Q: The target is a DUF4376 domain-containing protein from Butyricicoccus pullicaecorum: MIYAKIVDSVCINAAVFDDEATAIDFGYPVLLPDGYGIGDLYDGENWSHAPAPEPEPVDLAVVQQARQTENKAALAEWLAAHPLLWTDGKLYGVTEEDQQEMALNLMQYQVAVQAGQPAVLEWHAQKESCRTFEQQEYVSLSLAIADYVYPYLRYQESVKEAIYQAQTAEEVANVKIDYASVGS

The starting binder is a nanobody, numbered sequentially along its chain: QVKLEESGGGSVQAGGSLRLSCAASGHTILLSLVGWFRQVPGKEREGVARILVILDLKWYADSVRDRFTISQDNAKNTVYLQMNSLKLEDTAIYYCTLRPFLFSFGSGPFRVWGQGTQVTVSS

Predicted structure:
Amino acid sequence: MIYAKIVDSVCINAAVFDDEATAIDFGYPVLLPDGYGIGDLYDGENWSHAPAPEPEPVDLAVVQQARQTENKAALAEWLAAHPLLWTDGKLYGVTEEDQQEMALNLMQYQVAVQAGQPAVLEWHAQKESCRTFEQQEYVSLSLAIADYVYPYLRYQESVKEAIYQAQTAEEVANVKIDYASVGS
Amino acid sequence: QVKLEESGGGSVQAGGSLRLSCAASGHTILLSLVGWFRQVPGKEREGVARILVILDLKWYADSVRDRFTISQDNAKNTVYLQMNSLKLEDTAIYYCTLRPFLFSFGSGPFRVWGQGTQVTVSS
Repeated sequence: MIYAKIVDSVCINAAVFDDEATAIDFGYPVLLPDGYGIGDLYDGENWSHAPAPEPEPVDLAVVQQARQTENKAALAEWLAAHPLLWTDGKLYGVTEEDQQEMALNLMQYQVAVQAGQPAVLEWHAQKESCRTFEQQEYVSLSLAIADYVYPYLRYQESVKEAIYQAQTAEEVANVKIDYASVGS
Repeated sequence: QVKLEESGGGSVQAGGSLRLSCAASGHTILLSLVGWFRQVPGKEREGVARILVILDLKWYADSVRDRFTISQDNAKNTVYLQMNSLKLEDTAIYYCTLRPFLFSFGSGPFRVWGQGTQVTVSS
């Protein structure tokens, strides 16, 4: 026979005992009927099921932030897969990391120039080692990369705004993220 | 919160000079392409001059080459346009613009425009 331990009208535990006297001695004074269990209610006469828990409310801000993270990742993946074919017939990386490195490279070059040190601008096409760029050539490539990326970044901003304007988790989920559609 | 404050516009007779200033706040001009566009009502904006501040590298429209000089004071986060030998056709609203040389993805892409300053050249 299964017996119930009741605290504040709630069955908090159940155990098997051979007889009622033993169950009572262990603090299980109520026979547990078929179809009831831990979490169910006993008022001293009748058993009832606890109401189904209310679903936890979705925190819209958390859902929005998760969607913003998805948008950021989608752009990063797209740019990593779609390098720039430049006028020299070679492919150049256009990722955030590539652009950060190009900017740092230019800053280090300028520091060397101002210090009267030997200064070269080196950069590389994908799958190639570095070569020396003339200053105007490096600037032209950098501007071409920026121009290439700009419409994708504008699209990302529009998606970010749509996510912020959403008023429900369903609206957030329905915001379209499709970087392949940019420029077509 | 990047902002551009333009100053130095006004009226001048042909052959005169004006100096425009563009003070940036909320972003450094050092790794920025900063420039001036102008617009005559009913026409598209046209580029006048621009500078890549870190290299002091300058570009000019053919119509203003040798008359206008773009310069920078990185310590004041400010770019200047010295306009000499002004002509009637230089009459326009002049806009300062700033964009990063390469884009930061964290804050998103931006190109910031000033409010515009009127330059009027009269005979």

Where do they meet?

A: On a largely helical surface. The binder's CDR1 and CDR2 loops sit around target Leu106, Met107 and Val139, while CDR3 extends past target Ala146 to Tyr150 and Leu153. All structures and effects on binding here are computed, and none has been tested experimentally.

Q: The first step is Leu57Met, in CDR2. What happens?

A: Predicted affinity is higher. Leucine lies against target Gln136 and Val139; methionine keeps both and reaches Gln135, probably because it is longer and more flexible. This becomes the working design, the basis and comparison for what follows.

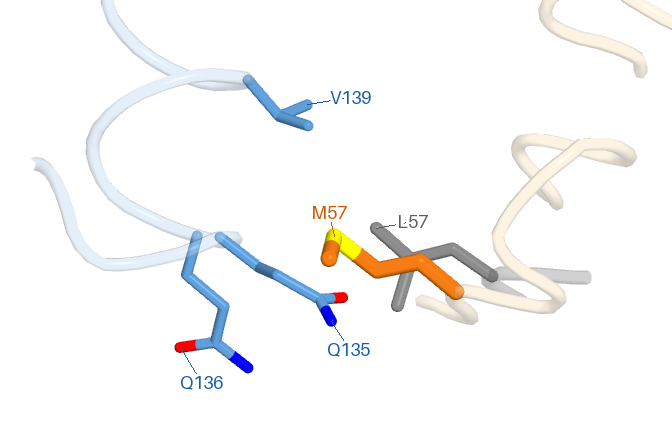
Leu57Met beside target Gln135, Gln136 and Val139, with the old side chain gray, the new one orange and the target blue. Only one of the repeated predictions is pictured each time, with dashes for its possible hydrogen bonds; some don't hold up in repeat predictions, and the text doesn't count them.

Q: And Phe103Trp, in CDR3?

A: It is expected to help. Both rings rest on target Ala146, Tyr150 and Leu153, but tryptophan adds a hydrogen bond to the Ala146 backbone, which phenylalanine's side chain cannot donate. Binder Pro109 also replaces Phe110 against target Tyr150 and Leu153. Trp103 joins the working design.

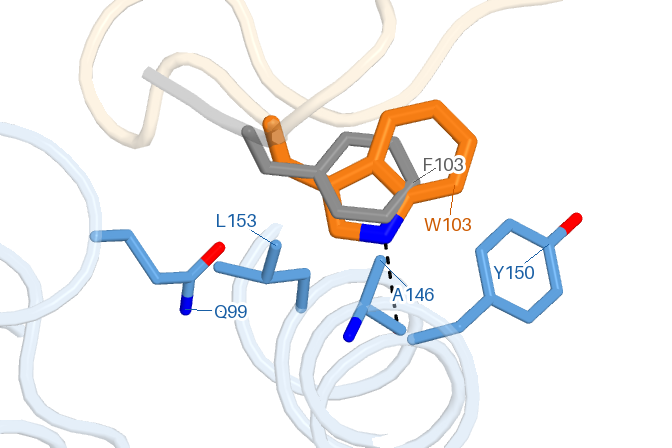
Phe103Trp with target Gln99, Ala146, Tyr150 and Leu153.

Q: What about Gly108Asn, further along CDR3?

A: Predicted affinity is lower. Glycine grazes target Glu157, while asparagine finds no lasting partner. Binder Trp103 shifts toward target Glu96 and Gln99, losing Tyr150 and its bond to Ala146. The loop may need glycine's backbone freedom, and Gly108 stays.

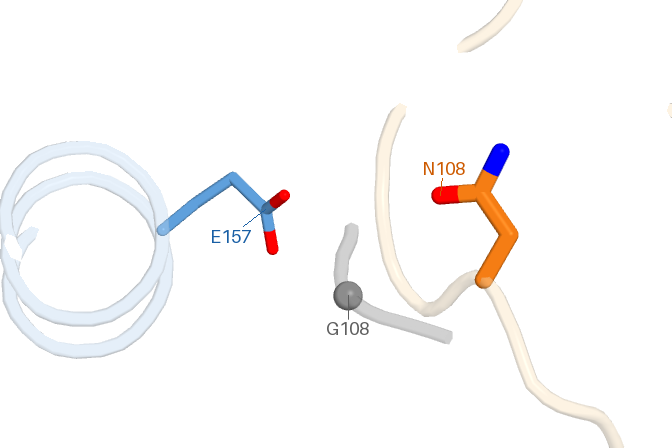
Gly108Asn near target Glu157.

Q: Suppose Leu31Arg in CDR1 comes with Phe101Ser and Pro109Val in CDR3?

A: Together they are expected to hurt badly, and no reliable bound arrangement emerges. Originally, Leu31 meets target Met107; Phe101 covers target Leu106, Val139, Ser142 and Leu143; and Pro109 lies on target Tyr150, Leu153 and Arg154. Disturbing so much nonpolar contact could explain it, though no single edit can be blamed. None is kept.

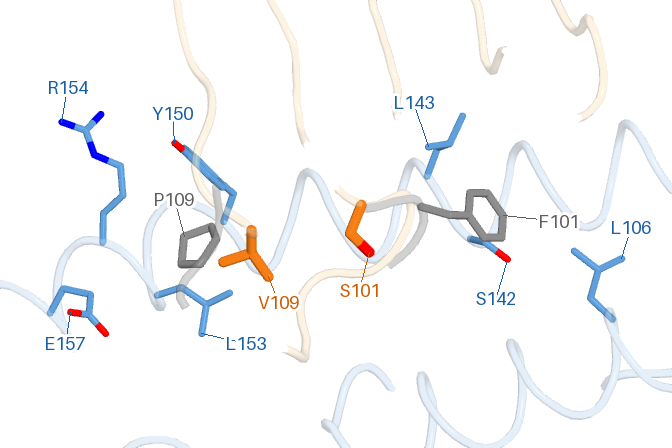
Phe101Ser and Pro109Val with target residues including Leu106, Leu143, Tyr150 and Leu153.

Q: How does Arg50Lys, in CDR2, fare?

A: It lowers predicted affinity. Arginine only brushes target Leu143, and lysine, with the same charge, makes no consistent contact. So small a difference hardly explains the result. Arg50 remains.

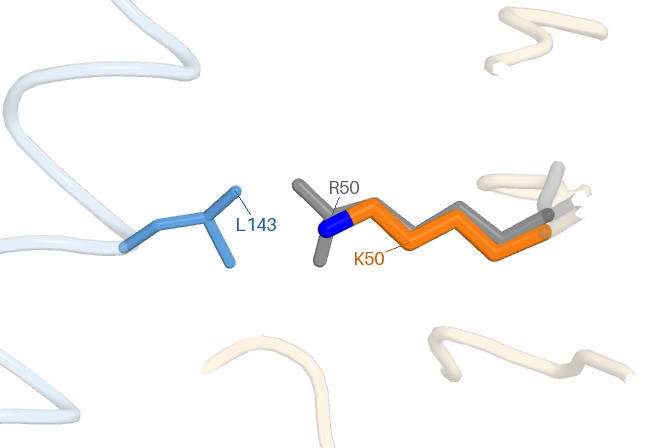
Arg50Lys near target Leu143.

Q: What does Trp103Val do?

A: Predicted affinity is much lower. Valine still touches target Ala146 and Leu153 and picks up Gln99 and Val149, but loses Tyr150 and the hydrogen bond. Binder Pro109 also leaves target Tyr150 and Leu153. A small branched side chain seems unable to replace the broad ring, so tryptophan stays.

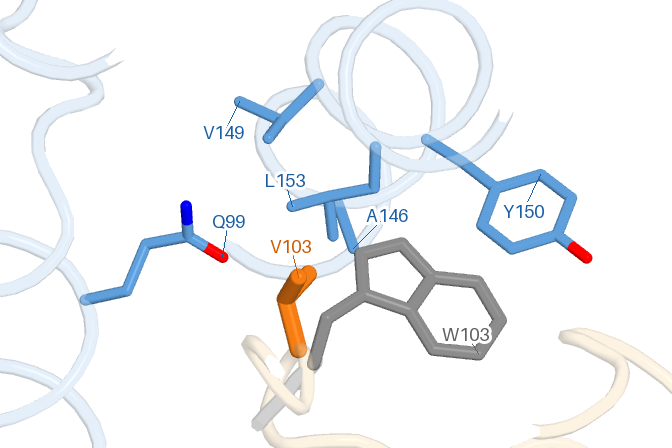
Trp103Val with target Gln99, Ala146, Val149, Tyr150 and Leu153.

Q: And Phe105Thr, Gly106Pro and Pro109Ser, all in CDR3?

A: This step is expected to hurt greatly. Phe105 nestles among target Leu75, Leu79, Glu96, Gln99, Val149 and Leu153, whereas threonine holds none of them. Gly106's backbone hydrogen bond to target Lys160 disappears, Ser109 keeps only target Leu153, and binder Trp103 is displaced. Lost nonpolar surface and an altered loop shape may both contribute. The set is dropped.

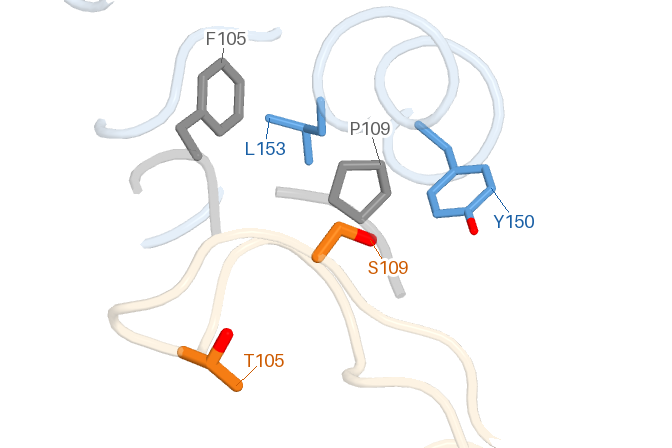
Phe105Thr and Pro109Ser near target Tyr150 and Leu153, with the old binder laid onto the new pose.

Q: Back in CDR2, what about Trp59Leu?

A: Predicted affinity falls sharply. Tryptophan rests against target Val139, and leucine fails to maintain that contact, probably for lack of reach. That alone only partly explains so large an effect. Trp59 is retained.

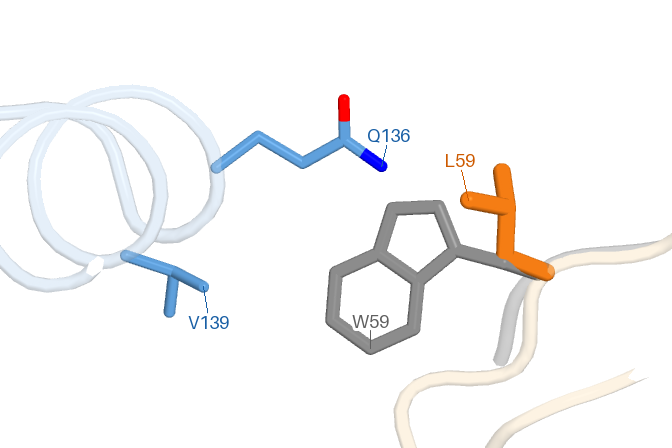
Trp59Leu with target Gln136 and Val139.

Q: What if Ile54Leu and Leu55Asn in CDR2 are combined with Trp103Phe?

A: Predicted affinity is far lower. Leu54 keeps isoleucine's contacts with target Leu106 and Met107 but loses Gln110. Asn55 meets target Gln110 in place of Leu106, Tyr109 and Gln135, a patch that plausibly prefers leucine's hydrocarbon. Phe103 lacks the bond to target Ala146. This step cannot separate their effects, and the working design is unchanged.

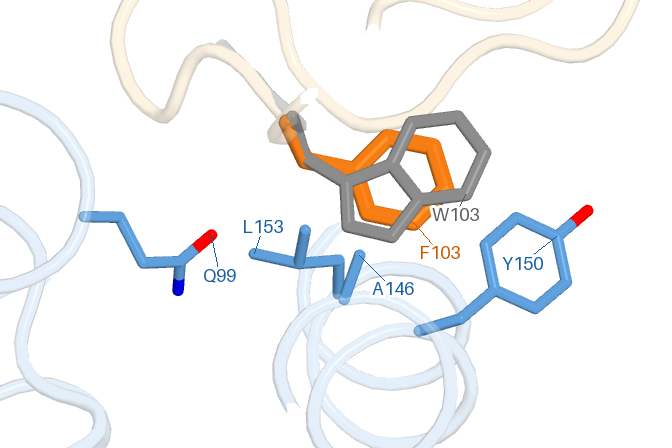
Trp103Phe with target Gln99, Ala146, Tyr150 and Leu153.

Q: And Leu55Arg by itself?

A: It is expected to hurt severely, leaving the binder without a dependable modeled position. Leucine sits against target Leu106, Tyr109 and Gln135, where a long, charged side chain is probably hard to accommodate. Leu55 stays.

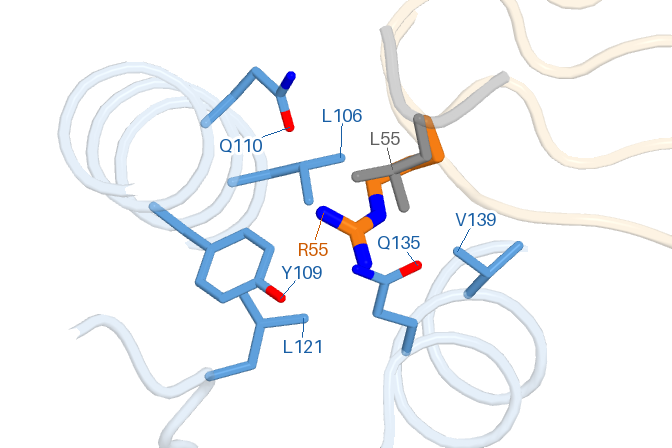
Leu55Arg laid onto the earlier design's pose, near target Leu106, Tyr109, Gln110 and Gln135.

Q: How does Met57Tyr turn out?

A: Much lower predicted affinity follows. Of methionine's partners, target Gln135, Gln136 and Val139, tyrosine keeps only Gln136. A rigid ring apparently follows this surface less well than either aliphatic side chain, so methionine remains.

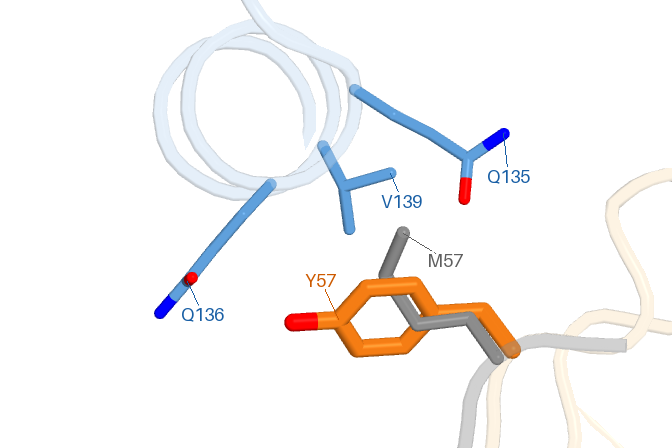
Met57Tyr with target Gln135, Gln136 and Val139.

Q: What about Leu52Tyr, also in CDR2?

A: Predicted affinity is far lower, and the placement of the binder becomes uncertain. Leucine touches target Val139, as do binder Met57, Trp59 and Phe101. Tyrosine may be too bulky for that cluster. The working design keeps Leu52.

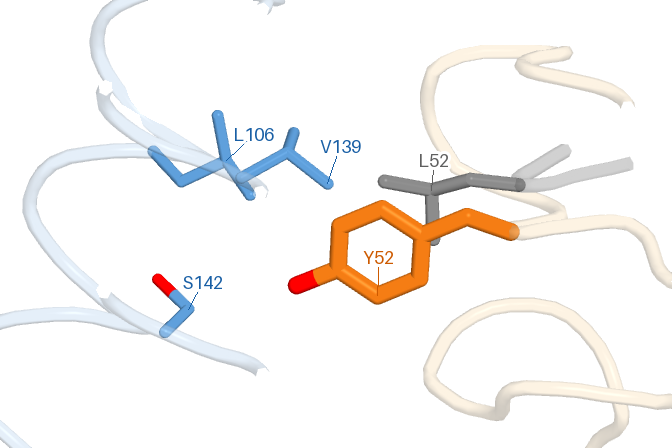
Leu52Tyr with target Leu106, Val139 and Ser142.

Q: And Leu31Met with two CDR3 edits, Leu102Phe and Arg111Asp?

A: The combination is expected to help. Leu31 touches only target Met107, while methionine adds Ala103 and Leu106. Phe102 keeps leucine's contacts with target Met102, Ala103 and Ser142, giving up Gln99. Neither residue at binder position 111 steadily touches the target. Broader nonpolar packing is a plausible reason, but no edit can be credited alone. All three enter the working design.

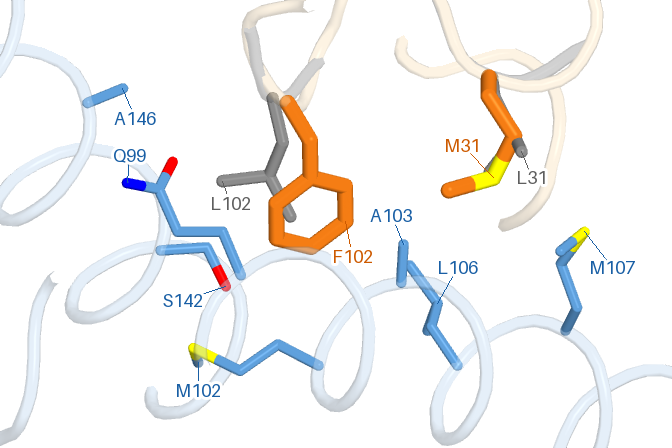
Leu102Phe and Leu31Met with target residues including Met102, Ala103, Leu106, Met107 and Ser142.

Q: What does Met31Phe do from there?

A: It reduces predicted affinity greatly. The ring keeps target Met107 but loses Ala103 and Leu106, and binder Ile54 loses its own contact with target Met107. Phenylalanine may crowd a space that a pliable chain can fill. Met31 stays.

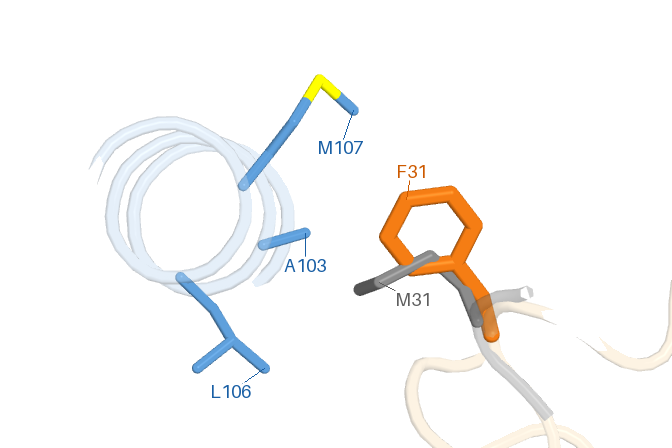
Met31Phe with target Ala103, Leu106 and Met107.

Q: Suppose Trp59Tyr comes with Ser107Lys and Gly108His in CDR3?

A: They are expected to hurt considerably. Tyr59 trades packing against target Val139 for a hydrogen bond to Gln136. Lys107 loses serine's faint contact with target Glu157, while His108 leans on that residue more than glycine does. Binder Gly106 loses its bond to target Lys160. The new contacts apparently fail to compensate, though each edit's share is unknown. None carries forward.

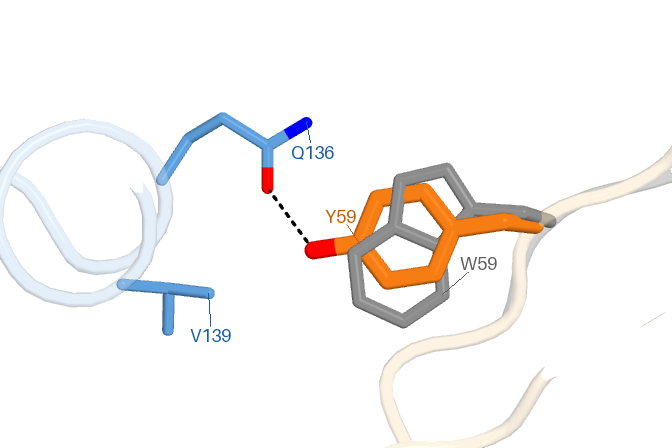
Trp59Tyr with target Gln136 and Val139.

Q: What about Trp103Phe alone?

A: Predicted affinity is lower. Phenylalanine keeps target Ala146, Tyr150 and Leu153 but loses the hydrogen bond, supporting the idea that this bond matters. The penalty is milder than in the earlier step with Ile54Leu and Leu55Asn, suggesting that pair adds harm of its own. Trp103 is retained.

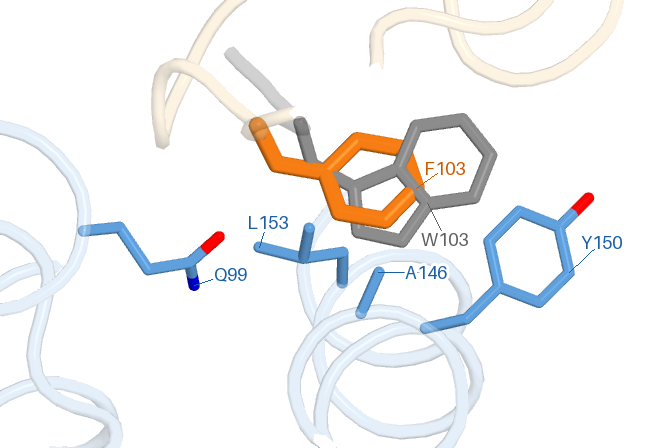
Trp103Phe with target Gln99, Ala146, Tyr150 and Leu153.

Q: And Arg99Met, Phe102Glu and Gly106Tyr, in CDR3?

A: Predicted affinity drops steeply. Met99 loses arginine's light contacts with target Leu143, Ala146 and Asp147. Glu102 keeps target Ala103 and gains Gln99 but leaves Met102 and Ser142. Tyr106 loses the bond to target Lys160, and binder Phe105 pulls away from target Leu75, Leu79 and Glu96. Charge on a nonpolar patch and a less flexible loop could both matter. These edits are discarded.

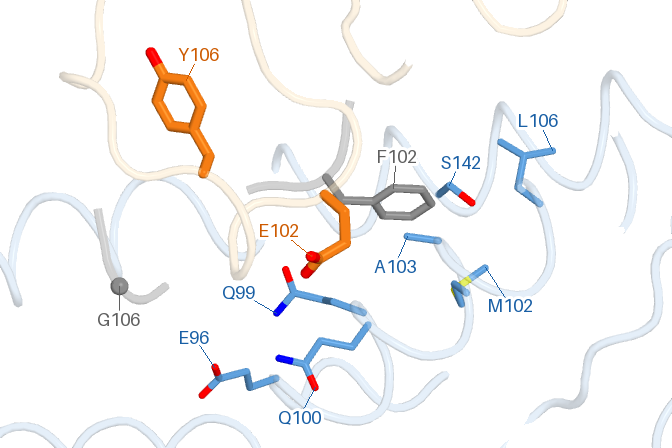
Phe102Glu and Gly106Tyr with target residues including Glu96, Gln99, Met102, Ala103 and Ser142.

Q: Which design comes out best overall?

A: The one carrying Leu31Met, Leu57Met, Leu102Phe, Phe103Trp and Arg111Asp. Its predicted affinity is far higher than the starting binder's, and its interface is modeled with confidence.

Its sequence is: QVKLEESGGGSVQAGGSLRLSCAASGHTILMSLVGWFRQVPGKEREGVARILVILDMKWYADSVRDRFTISQDNAKNTVYLQMNSLKLEDTAIYYCTLRPFFWSFGSGPFDVWGQGTQVTVSS

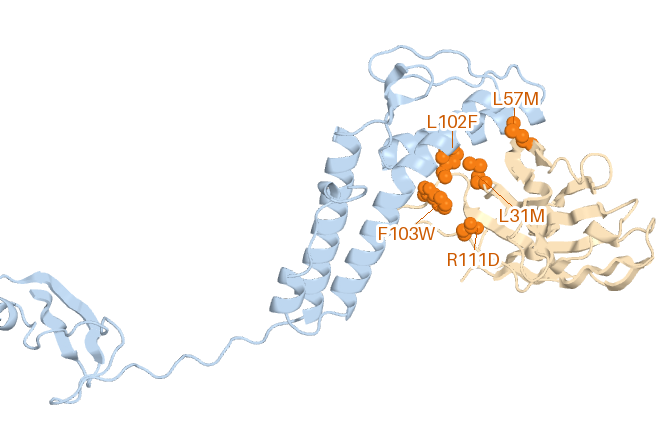
The whole final complex, with the target pale blue, the binder pale orange and side chains that differ from the start as orange spheres.

Q: What does this target want from a binder?

A: The predictions favor closely fitted nonpolar side chains. Around target Leu106, Met107 and Val139, that means flexible methionines at binder positions 31 and 57, aliphatic Leu52, Ile54 and Leu55, and a large ring at 59. In CDR3, Phe101, Phe102, Phe105 and Pro109 supply much of the packing, though they are edited only in combinations. Binder position 103 favors tryptophan, which both covers target Tyr150 and Leu153 and bonds to the Ala146 backbone. Glycines at binder 106 and 108 appear to preserve the loop's fit, and arginine is preferred to lysine at 50.

The predictions argue against aromatic rings at binder positions 31, 52 and 57, smaller side chains at 59 and 103, and charged or polar replacements on the nonpolar patches, most clearly arginine at 55.